# Residue Changes in a Minibinder against Integration Host Factor Subunit Alpha

The target is integration host factor subunit alpha from Bacteria, half of a two-subunit protein that binds and bends DNA. The binder is an 85-residue minibinder. All structures and binding outcomes below are predicted by computation; none has been measured.

Target sequence: MTCTKSILIEKISDTFDQHPSQSKEVVETLIEIMKSTLASGEDIMISGFGKFQVIEKTPRKGRNPATGDAMILKKRRVVTFKCAGKLKNKMNQQETRDYEPV

Starting binder sequence: SNSSIMKAKIAVILPAILLLYAILLLAEEGEVEAEFEFTEDFLNAMYDFIDDQYPNDEEGEKMKKKSKKLARELFDMAKEEKKKQ

Predicted starting complex, target first:
Amino acid sequence: MTCTKSILIEKISDTFDQHPSQSKEVVETLIEIMKSTLASGEDIMISGFGKFQVIEKTPRKGRNPATGDAMILKKRRVVTFKCAGKLKNKMNQQETRDYEPV
Amino acid sequence: SNSSIMKAKIAVILPAILLLYAILLLAEEGEVEAEFEFTEDFLNAMYDFIDDQYPNDEEGEKMKKKSKKLARELFDMAKEEKKKQ
């Protein structure tokens, strides 16, 4: 992954005819913001495209209270994607909330 | 107006593609797992998103082509990077 940022910066600069230093700032800033957001457990929505959801899963480690292992002490997080177009179609077509028991 | 609008629309496509790389970096660090596949359907959704961001005039068509080319290149790189993990 280490070379990948440099290649991203070059391709973005070439595509949009902008200076590599400007592209570098955008790439690094956005990636860090996105990493920090997802690592905190927050979702990221890109309006008009979709939503990346962070879902926590319980680890399968069995080693418990003993201080032996870093057992399950780290909850595992997964990122899934939901397309906005599907959400819109679902709301038009399916979603009826005439009545909901609370 | 037109230059600012085009830059804003370019910024929108960049977050979508850069988010894939942010997820891969977190996965490499052990913070998350990417449980979605890098499929052509995902890429086609990006193409549709790009088409929605630009008008169908001459300048808009030029920006669509540039954005789709970049999206494919960076998507393919992300897909390859995930294989290495």

## The site

The target surface has two characters. Its helices offer a greasy groove lined by Leu8, Ile12, Phe16, Val27, Leu30, Ile31, Met34 and Leu38, and its strands add Ile46, Phe49, Phe52, Val79 and Phe81. Basic residues surround these: Lys5, Lys11, Lys35, Lys57, Arg76 and Arg77.

In the starting model, the binder's long first helix lies along the groove with leucines, isoleucines and alanines. A loop at binder residues 32 to 36 runs beside the target strand holding Arg77 and Val79, joined to it by backbone hydrogen bonds. The second helix reaches target Phe49 and Phe81, and the third covers Lys11 and Phe16. Each trial below is compared with the working design, the best version reached by that point.

## Trial 1: Glu33→Ile

Once the Glu33→Ile variant is adopted, the binder is predicted to bind the target about as before. Binder Glu33, in the loop, forms a salt bridge with target Arg76, and its backbone hydrogen-bonds to Arg77 and Val79. Isoleucine gives up the salt bridge but lies against Arg76 and Val78, and the backbone bonds remain. Greasy contact probably makes up for the lost charge pair. The working design is unchanged.

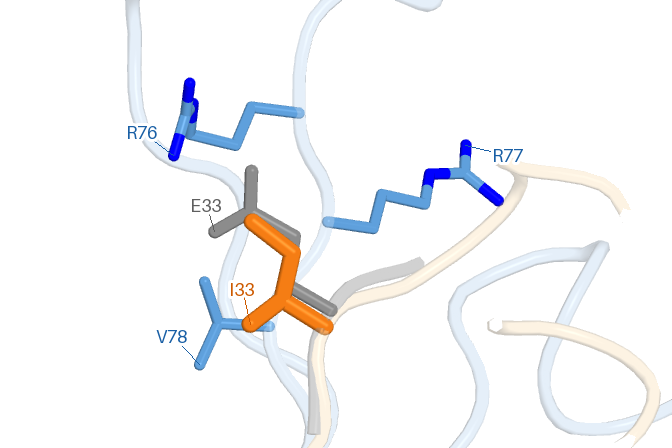
Close-up of Glu33→Ile with target residues Arg76, Arg77 and Val78; the old side chain is gray, the new one orange and the target's residues blue. Dashes in these pictures mark polar contacts in a single prediction; some don't hold up in repeat predictions, and the text doesn't count them.

## Trial 2: Glu28→Asp

Glu28→Asp makes no real difference to complex formation, according to the prediction. Binder residue 28 sits near the end of the first helix, where glutamate only grazes target Met1 and aspartate rests against it more firmly. Elsewhere, binder Lys66 loses its salt bridge with target Asp17, while Glu81 gains a hydrogen bond to Thr4. The acidic charge is kept, which may be why so little changes. The variant is not carried forward.

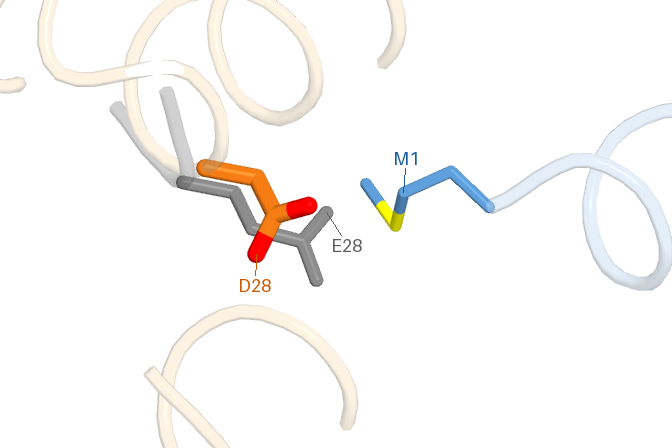
Close-up of Glu28→Asp beside target residue Met1.

## Trial 3: Ala16→Tyr

One would expect the Ala16→Tyr variant, compared with the working design, to bind the target more weakly. Binder Ala16 faces the target from the first helix and touches Phe49. Tyrosine keeps that contact and adds Ile46, so the contact list alone does not account for the loss. A much bulkier side chain may simply fit poorly at this position. Alanine stays.

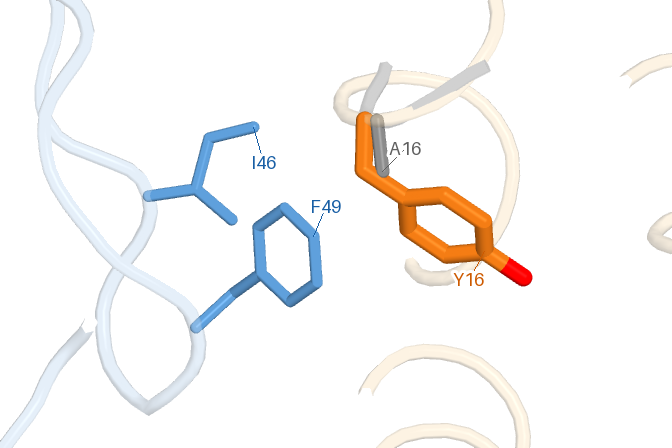
Close-up of Ala16→Tyr with target residues Ile46 and Phe49.

## Trial 4: Tyr21→Thr

The predicted consequence of Tyr21→Thr is weakened binding. Binder Tyr21, on the first helix, covers target Met1, Thr4 and Leu8. Threonine reaches only Leu8, and the neighboring binder Leu25 also loses Met1. The likely reason is size: the small side chain gives up most of the broad aromatic surface that tyrosine lays over this end of the target. The working design keeps tyrosine.

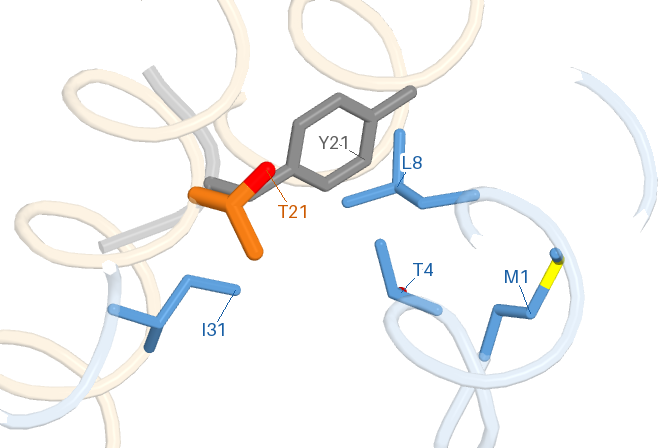
Close-up of Tyr21→Thr with target residues Met1, Thr4, Leu8 and Ile31.

## Trial 5: Ala22→Gln

Once the Ala22→Gln variant is adopted, the binder is expected to bind the target far more loosely. Binder Ala22 nestles against target Met34 in the middle of the first helix. Glutamine leaves Met34 for Lys35, and the surroundings suffer: binder Glu29 loses its salt bridge with Lys35, and Leu25 loses both Met1 and Lys35. A larger, polar side chain is probably ill suited to this greasy stretch. The variant is dropped.

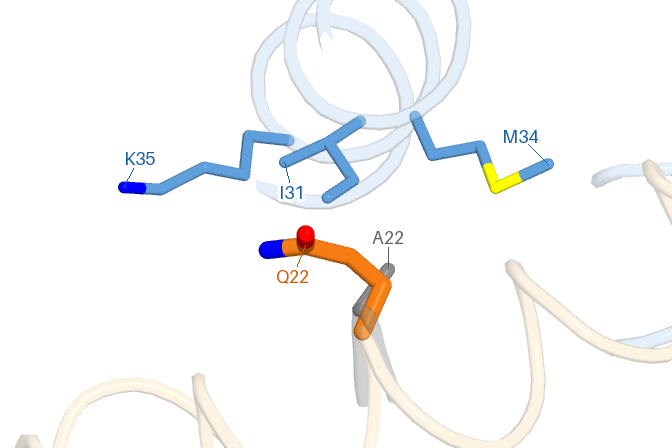
Close-up of Ala22→Gln with target residues Ile31, Met34 and Lys35.

## Trial 6: Glu29→Arg

Glu29→Arg is predicted to leave complex formation with the target about where it was. Binder Glu29, at the end of the first helix, forms a salt bridge with target Lys35. Arginine replaces that attraction with two positive charges close together, which would ordinarily be unfavorable. The contacts do not explain why the predicted cost is so small; this salt bridge may contribute little. Glutamate remains in the working design.

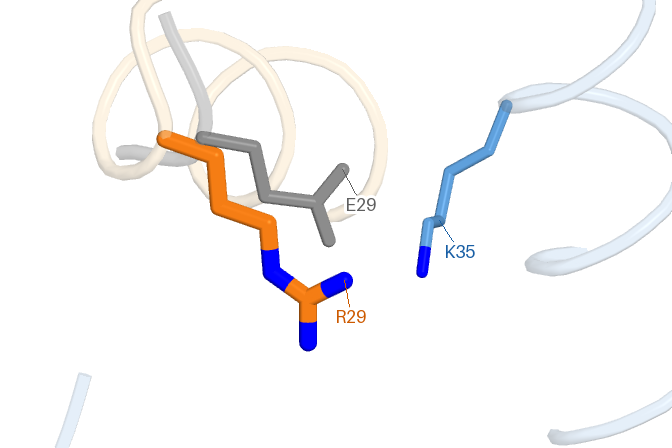
Close-up of Glu29→Arg with target residue Lys35.

## Trial 7: Phe42→Leu

One would expect the Phe42→Leu variant, compared with the working design, to bind the target more tightly. Binder Phe42, on the second helix, lies against target Phe49, Phe52 and Phe81. Leucine keeps Phe49 and Phe81 but gives up Phe52. Fewer contacts do not explain a gain, though the smaller side chain may fit this crowded aromatic patch more easily. Leu42 is carried forward into the working design.

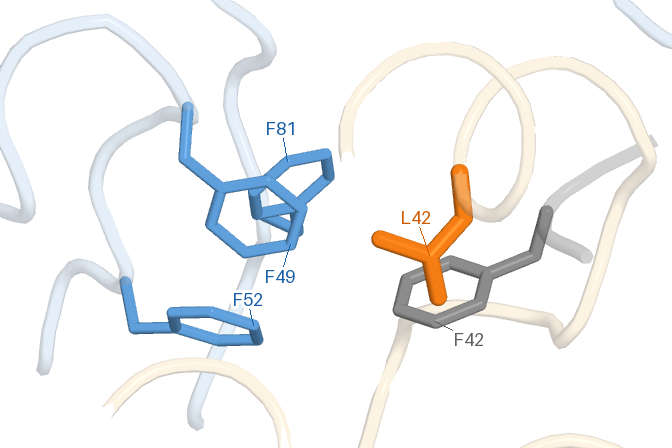
Close-up of Phe42→Leu with target residues Phe49, Phe52 and Phe81.

## Trial 8: Pro15→Ala

The predicted consequence of Pro15→Ala is strengthened binding. Binder Pro15 lies within the first helix and rests against target Ile46. Alanine has only light contact with Leu30, Met34 and Ile46, so the gain is unlikely to come from this side chain's own grip. Proline disfavors the interior of a helix and alanine suits it, so a better-formed helix is the plausible reason. Ala15 joins Leu42 in the working design.

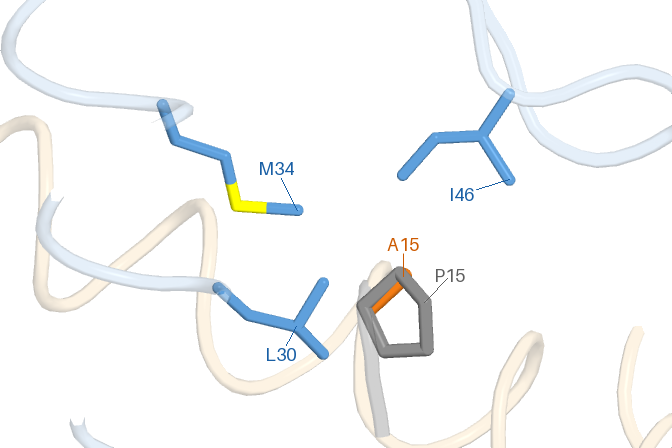
Close-up of Pro15→Ala with target residues Leu30, Met34 and Ile46.

## Trial 9: Leu70→Phe

Once the Leu70→Phe variant is adopted, the binder is predicted to bind the target far more loosely. Binder Leu70, on the third helix, sits among target Lys11, Ile12, Thr15 and Phe16. Phenylalanine touches the same four residues, so the contacts do not explain the large drop. The space here may suit leucine but not a bulkier aromatic ring. Leucine is retained.

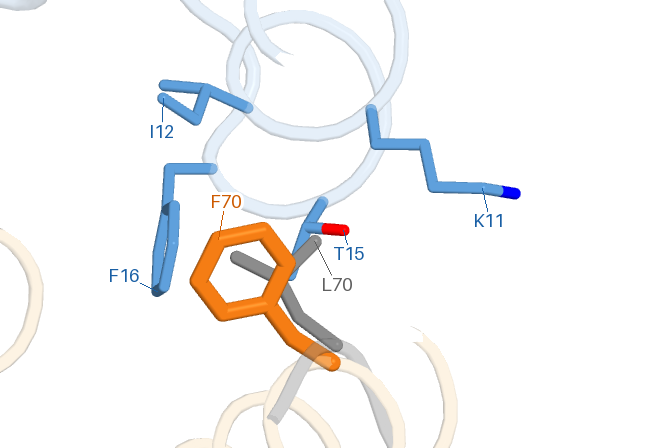
Close-up of Leu70→Phe with target residues Lys11, Ile12, Thr15 and Phe16.

## Trial 10: Leu19→Ala/Leu20→Phe/Leu25→Phe

Together, Leu19→Ala/Leu20→Phe/Leu25→Phe bring a predicted gain in complex formation with the target. All three positions are on the binder's first helix. Ala19 keeps target Met34 and Phe52 but gives up Ile44 and Ile46. Phe20 extends its reach from Phe52 to Phe49 and Phe81, and Phe25 adds Thr4, Lys5 and Ile31 to Met1 and Lys35. Binder Phe36, in the loop, loses Phe52 and Phe81. The added aromatic surface may help, but the trial cannot divide the credit among the changes. All three enter the working design.

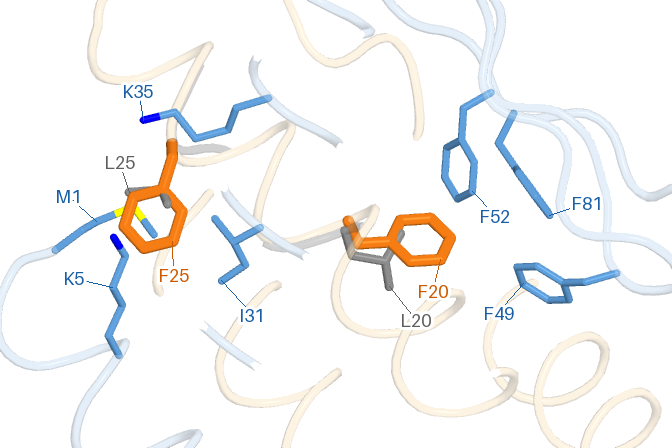
Close-up of Leu25→Phe and Leu20→Phe with target residues Met1, Lys5, Ile31, Lys35, Phe49, Phe52 and Phe81.

## Trial 11: Glu31→Gln/Phe36→Tyr/Phe49→Gln

One would expect the Glu31→Gln/Phe36→Tyr/Phe49→Gln variant, compared with the working design, to bind the target more weakly. Residue 31 has only slight contact either way. Tyr36 gains firmer contact with target Val79, Thr80 and Phe81. On the second helix, binder Phe49 touches target Ile46, Gly48 and Phe49, whereas glutamine keeps only Phe49. Exchanging an aromatic side chain for a polar one is a possible cause, though the three changes are not separated. None is kept.

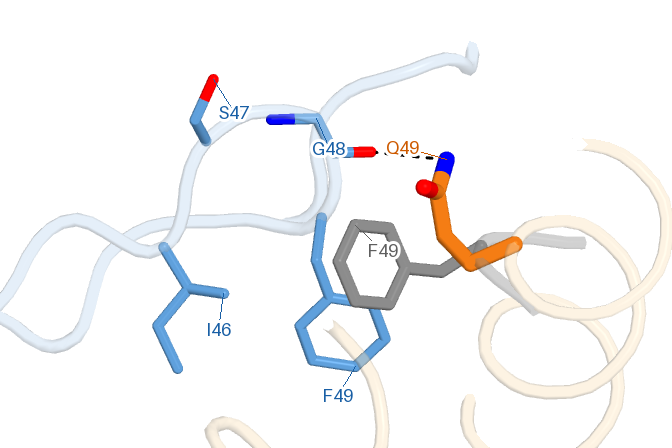
Close-up of Phe49→Gln with target residues Ile46, Ser47, Gly48 and Phe49.

## Trial 12: Ala15→Ile/Leu18→Phe/Ala19→Val

The predicted consequence of Ala15→Ile/Leu18→Phe/Ala19→Val is much weakened binding. The binder also shifts on the target. Ile15 gains target Ile46 and Phe49, but Phe18 trades Leu8, Val27, Leu30 and Ile31 for Met34, Ile44 and Phe52, and Val19 has no lasting contact. Binder Ile10 and Leu14 lose Phe16 and Ile12. Added bulk at three nearby positions may force the helix to move, but no single change can be blamed. The working design stands.

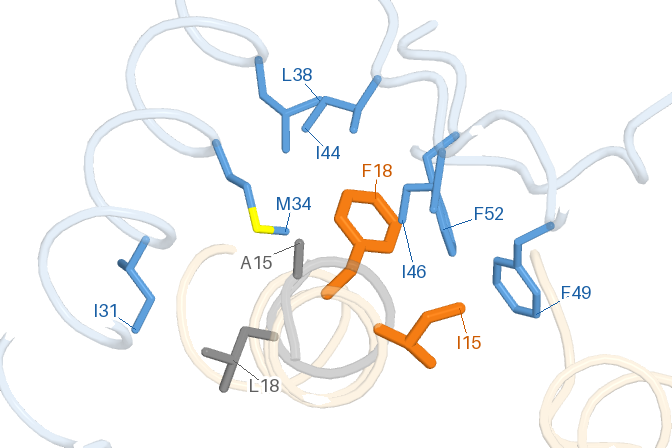
Close-up of Leu18→Phe and Ala15→Ile with target residues Ile31, Met34, Leu38, Ile44, Ile46, Phe49 and Phe52.

## Trial 13: Phe20→Leu/Val32→Glu/Glu81→Ile

Once the Phe20→Leu/Val32→Glu/Glu81→Ile variant is adopted, the binder is expected to bind the target far more loosely. Leu20 keeps target Phe52 but loses Phe49 and Phe81. In the loop, Glu32 forms a salt bridge with Arg77 but no longer touches Val79. Ile81, on the third helix, loses Met1. The new charge pair evidently does not offset the combined losses in the model, and their shares are unknown. All three changes are set aside.

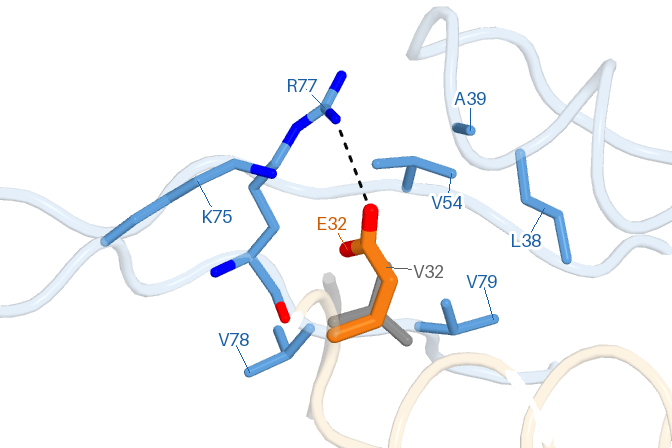
Close-up of Val32→Glu with target residues Leu38, Ala39, Val54, Lys75, Arg77, Val78 and Val79.

## Trial 14: Leu24→Gln/Phe49→Lys/Tyr54→Phe

Leu24→Gln/Phe49→Lys/Tyr54→Phe come with a large predicted loss in complex formation. Positions 24 and 54 have only faint target contact beforehand and none that lasts afterward. Binder Lys49 hydrogen-bonds through its side chain to the backbone of target Ser47 and stays against Gly48, but gives up Ile46 and Phe49. Replacing an aromatic side chain with a charged one may contribute, although the changes came together. The working design is unaltered.

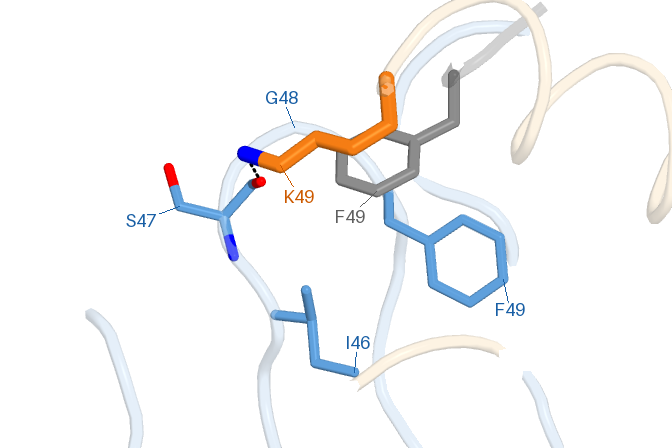
Close-up of Phe49→Lys with target residues Ile46, Ser47, Gly48 and Phe49.

## Trial 15: Ala19→Gly/Ser67→Tyr/Leu70→Ile

One would expect the Ala19→Gly/Ser67→Tyr/Leu70→Ile variant, compared with the working design, to bind the target more weakly. Gly19 is left with light contact to target Met34 and Phe52. On the third helix, Tyr67 gains Phe16, while Ile70 keeps Thr15 but loses Lys11 and Phe16. Glycine also tends to loosen helices, which may add to the loss, but the trial does not isolate a cause. The earlier residues remain.

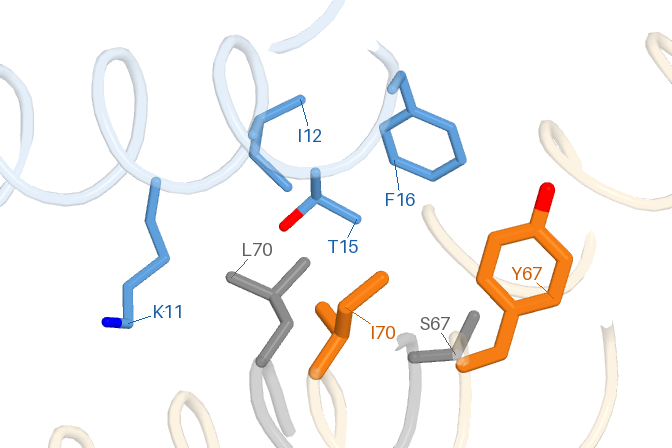
Close-up of Leu70→Ile and Ser67→Tyr with target residues Lys11, Ile12, Thr15 and Phe16.

## Trial 16: Phe25→Tyr/Val32→Glu/Gln85→Glu

The predicted consequence of Phe25→Tyr/Val32→Glu/Gln85→Glu is much weakened binding, with the binder again shifted on the target. Tyr25 loses all five of the residues Phe25 touches, Met1, Thr4, Lys5, Ile31 and Lys35, and meets Val79 instead. Glu32 loses Arg77 and Val79, and position 85 matters little to the contacts. The displaced pose fits the large drop, but which change displaces it cannot be told from this trial. None is adopted.

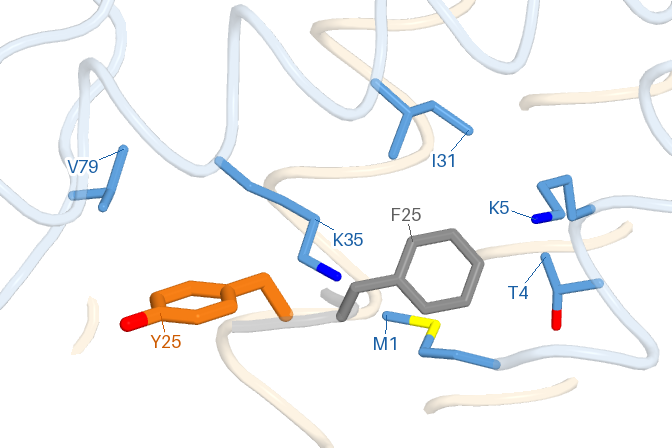
Close-up of Phe25→Tyr with target residues Met1, Thr4, Lys5, Ile31, Lys35 and Val79.

## Trial 17: Leu14→Thr/Ile23→Val/Tyr54→Ile

Once the Leu14→Thr/Ile23→Val/Tyr54→Ile variant is adopted, the binder is predicted to bind the target about as before. Thr14 has only light contact with target Ile12 and Phe16. Val23 keeps Val79 but loses Leu38 and Phe52, and Ile54 has no lasting contact. Binder Phe36 picks up Phe81, which may compensate in part. The working design carries on without these changes.

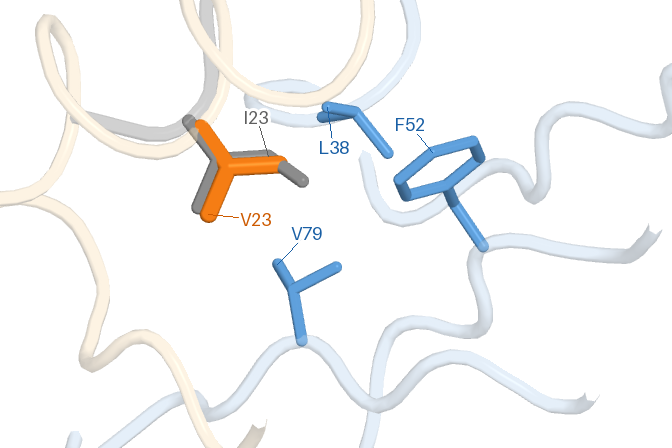
Close-up of Ile23→Val with target residues Leu38, Phe52 and Val79.

## Trial 18: Ala11→Phe

Ala11→Phe is predicted to make no real difference to complex formation with the target. Binder Ala11, early in the first helix, only brushes Leu30. Phenylalanine lies firmly against Val26 and Leu30, yet the added greasy contact brings no clear benefit. Any gain may be offset by a cost that the contacts do not show. Alanine remains.

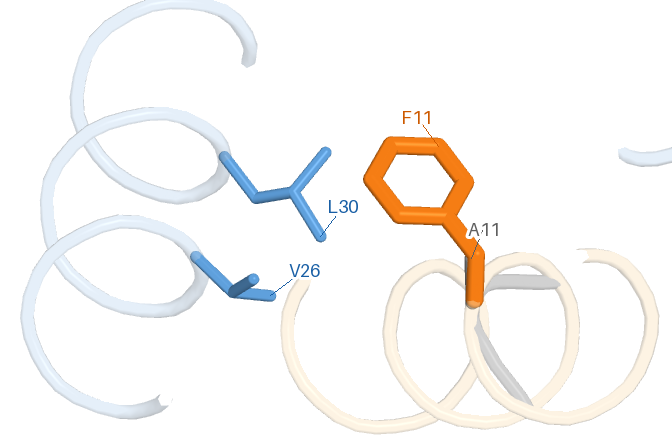
Close-up of Ala11→Phe with target residues Val26 and Leu30.

## Trial 19: Val32→Glu

One would expect the Val32→Glu variant, compared with the working design, to bind the target far more weakly. Here the change stands alone. Binder Val32 touches target Arg77 and Val79; glutamate lies along Arg76 and Arg77 and leaves Val79. Binder Phe20 also loses Phe49 and Phe52. Nearness to two positive charges does not rescue the variant, perhaps because this spot favors a greasy side chain. Valine stays.

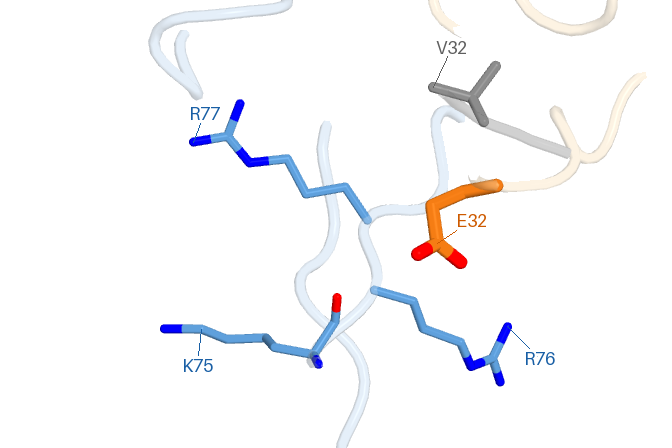
Val32→Glu with the old binder laid onto the new pose, showing target residues Lys75, Arg76 and Arg77.

## The final design

The best design overall is the working design from trial 10. It carries Pro15→Ala, Leu19→Ala, Leu20→Phe, Leu25→Phe and Phe42→Leu, and is predicted to bind far better than the start.

Final binder sequence: SNSSIMKAKIAVILAAILAFYAILFLAEEGEVEAEFEFTEDLLNAMYDFIDDQYPNDEEGEKMKKKSKKLARELFDMAKEEKKKQ

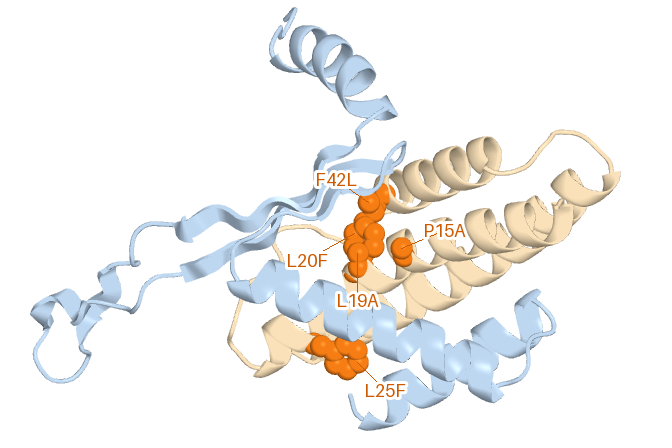
The whole final complex, with the target pale blue, the binder pale orange and the side chains that differ from the start shown as orange spheres.

## What this target wants from a binder

The predictions favor a well-formed, greasy first helix lying in the target's groove. Position 15 prefers alanine to proline. Positions 16 and 22 favor small alanine: tyrosine at 16 and glutamine at 22 each lower predicted binding on their own. Tyrosine at 21 outdoes threonine. Phenylalanines at 20 and 25, with alanine at 19, are favored as a set, their separate shares unknown.

Beyond that helix, position 32 calls for valine, since glutamate alone brings a large predicted loss despite the nearby arginines. Position 42 favors leucine over phenylalanine. Position 70 favors leucine: phenylalanine alone is much worse, and isoleucine appears only in a weaker combination. Phenylalanine at 49 looks worth keeping, though glutamine and lysine were tried there only alongside other changes.

Charge at the edges seems more forgiving. Glu29 and Glu33 both form salt bridges, yet replacing either leaves predicted binding about the same. What to avoid, then, is polar or charged side chains facing the greasy groove, extra bulk where the helix sits close, and the assumption that more contacts mean tighter binding: Ala16→Tyr and Ala11→Phe both add contacts without a predicted gain.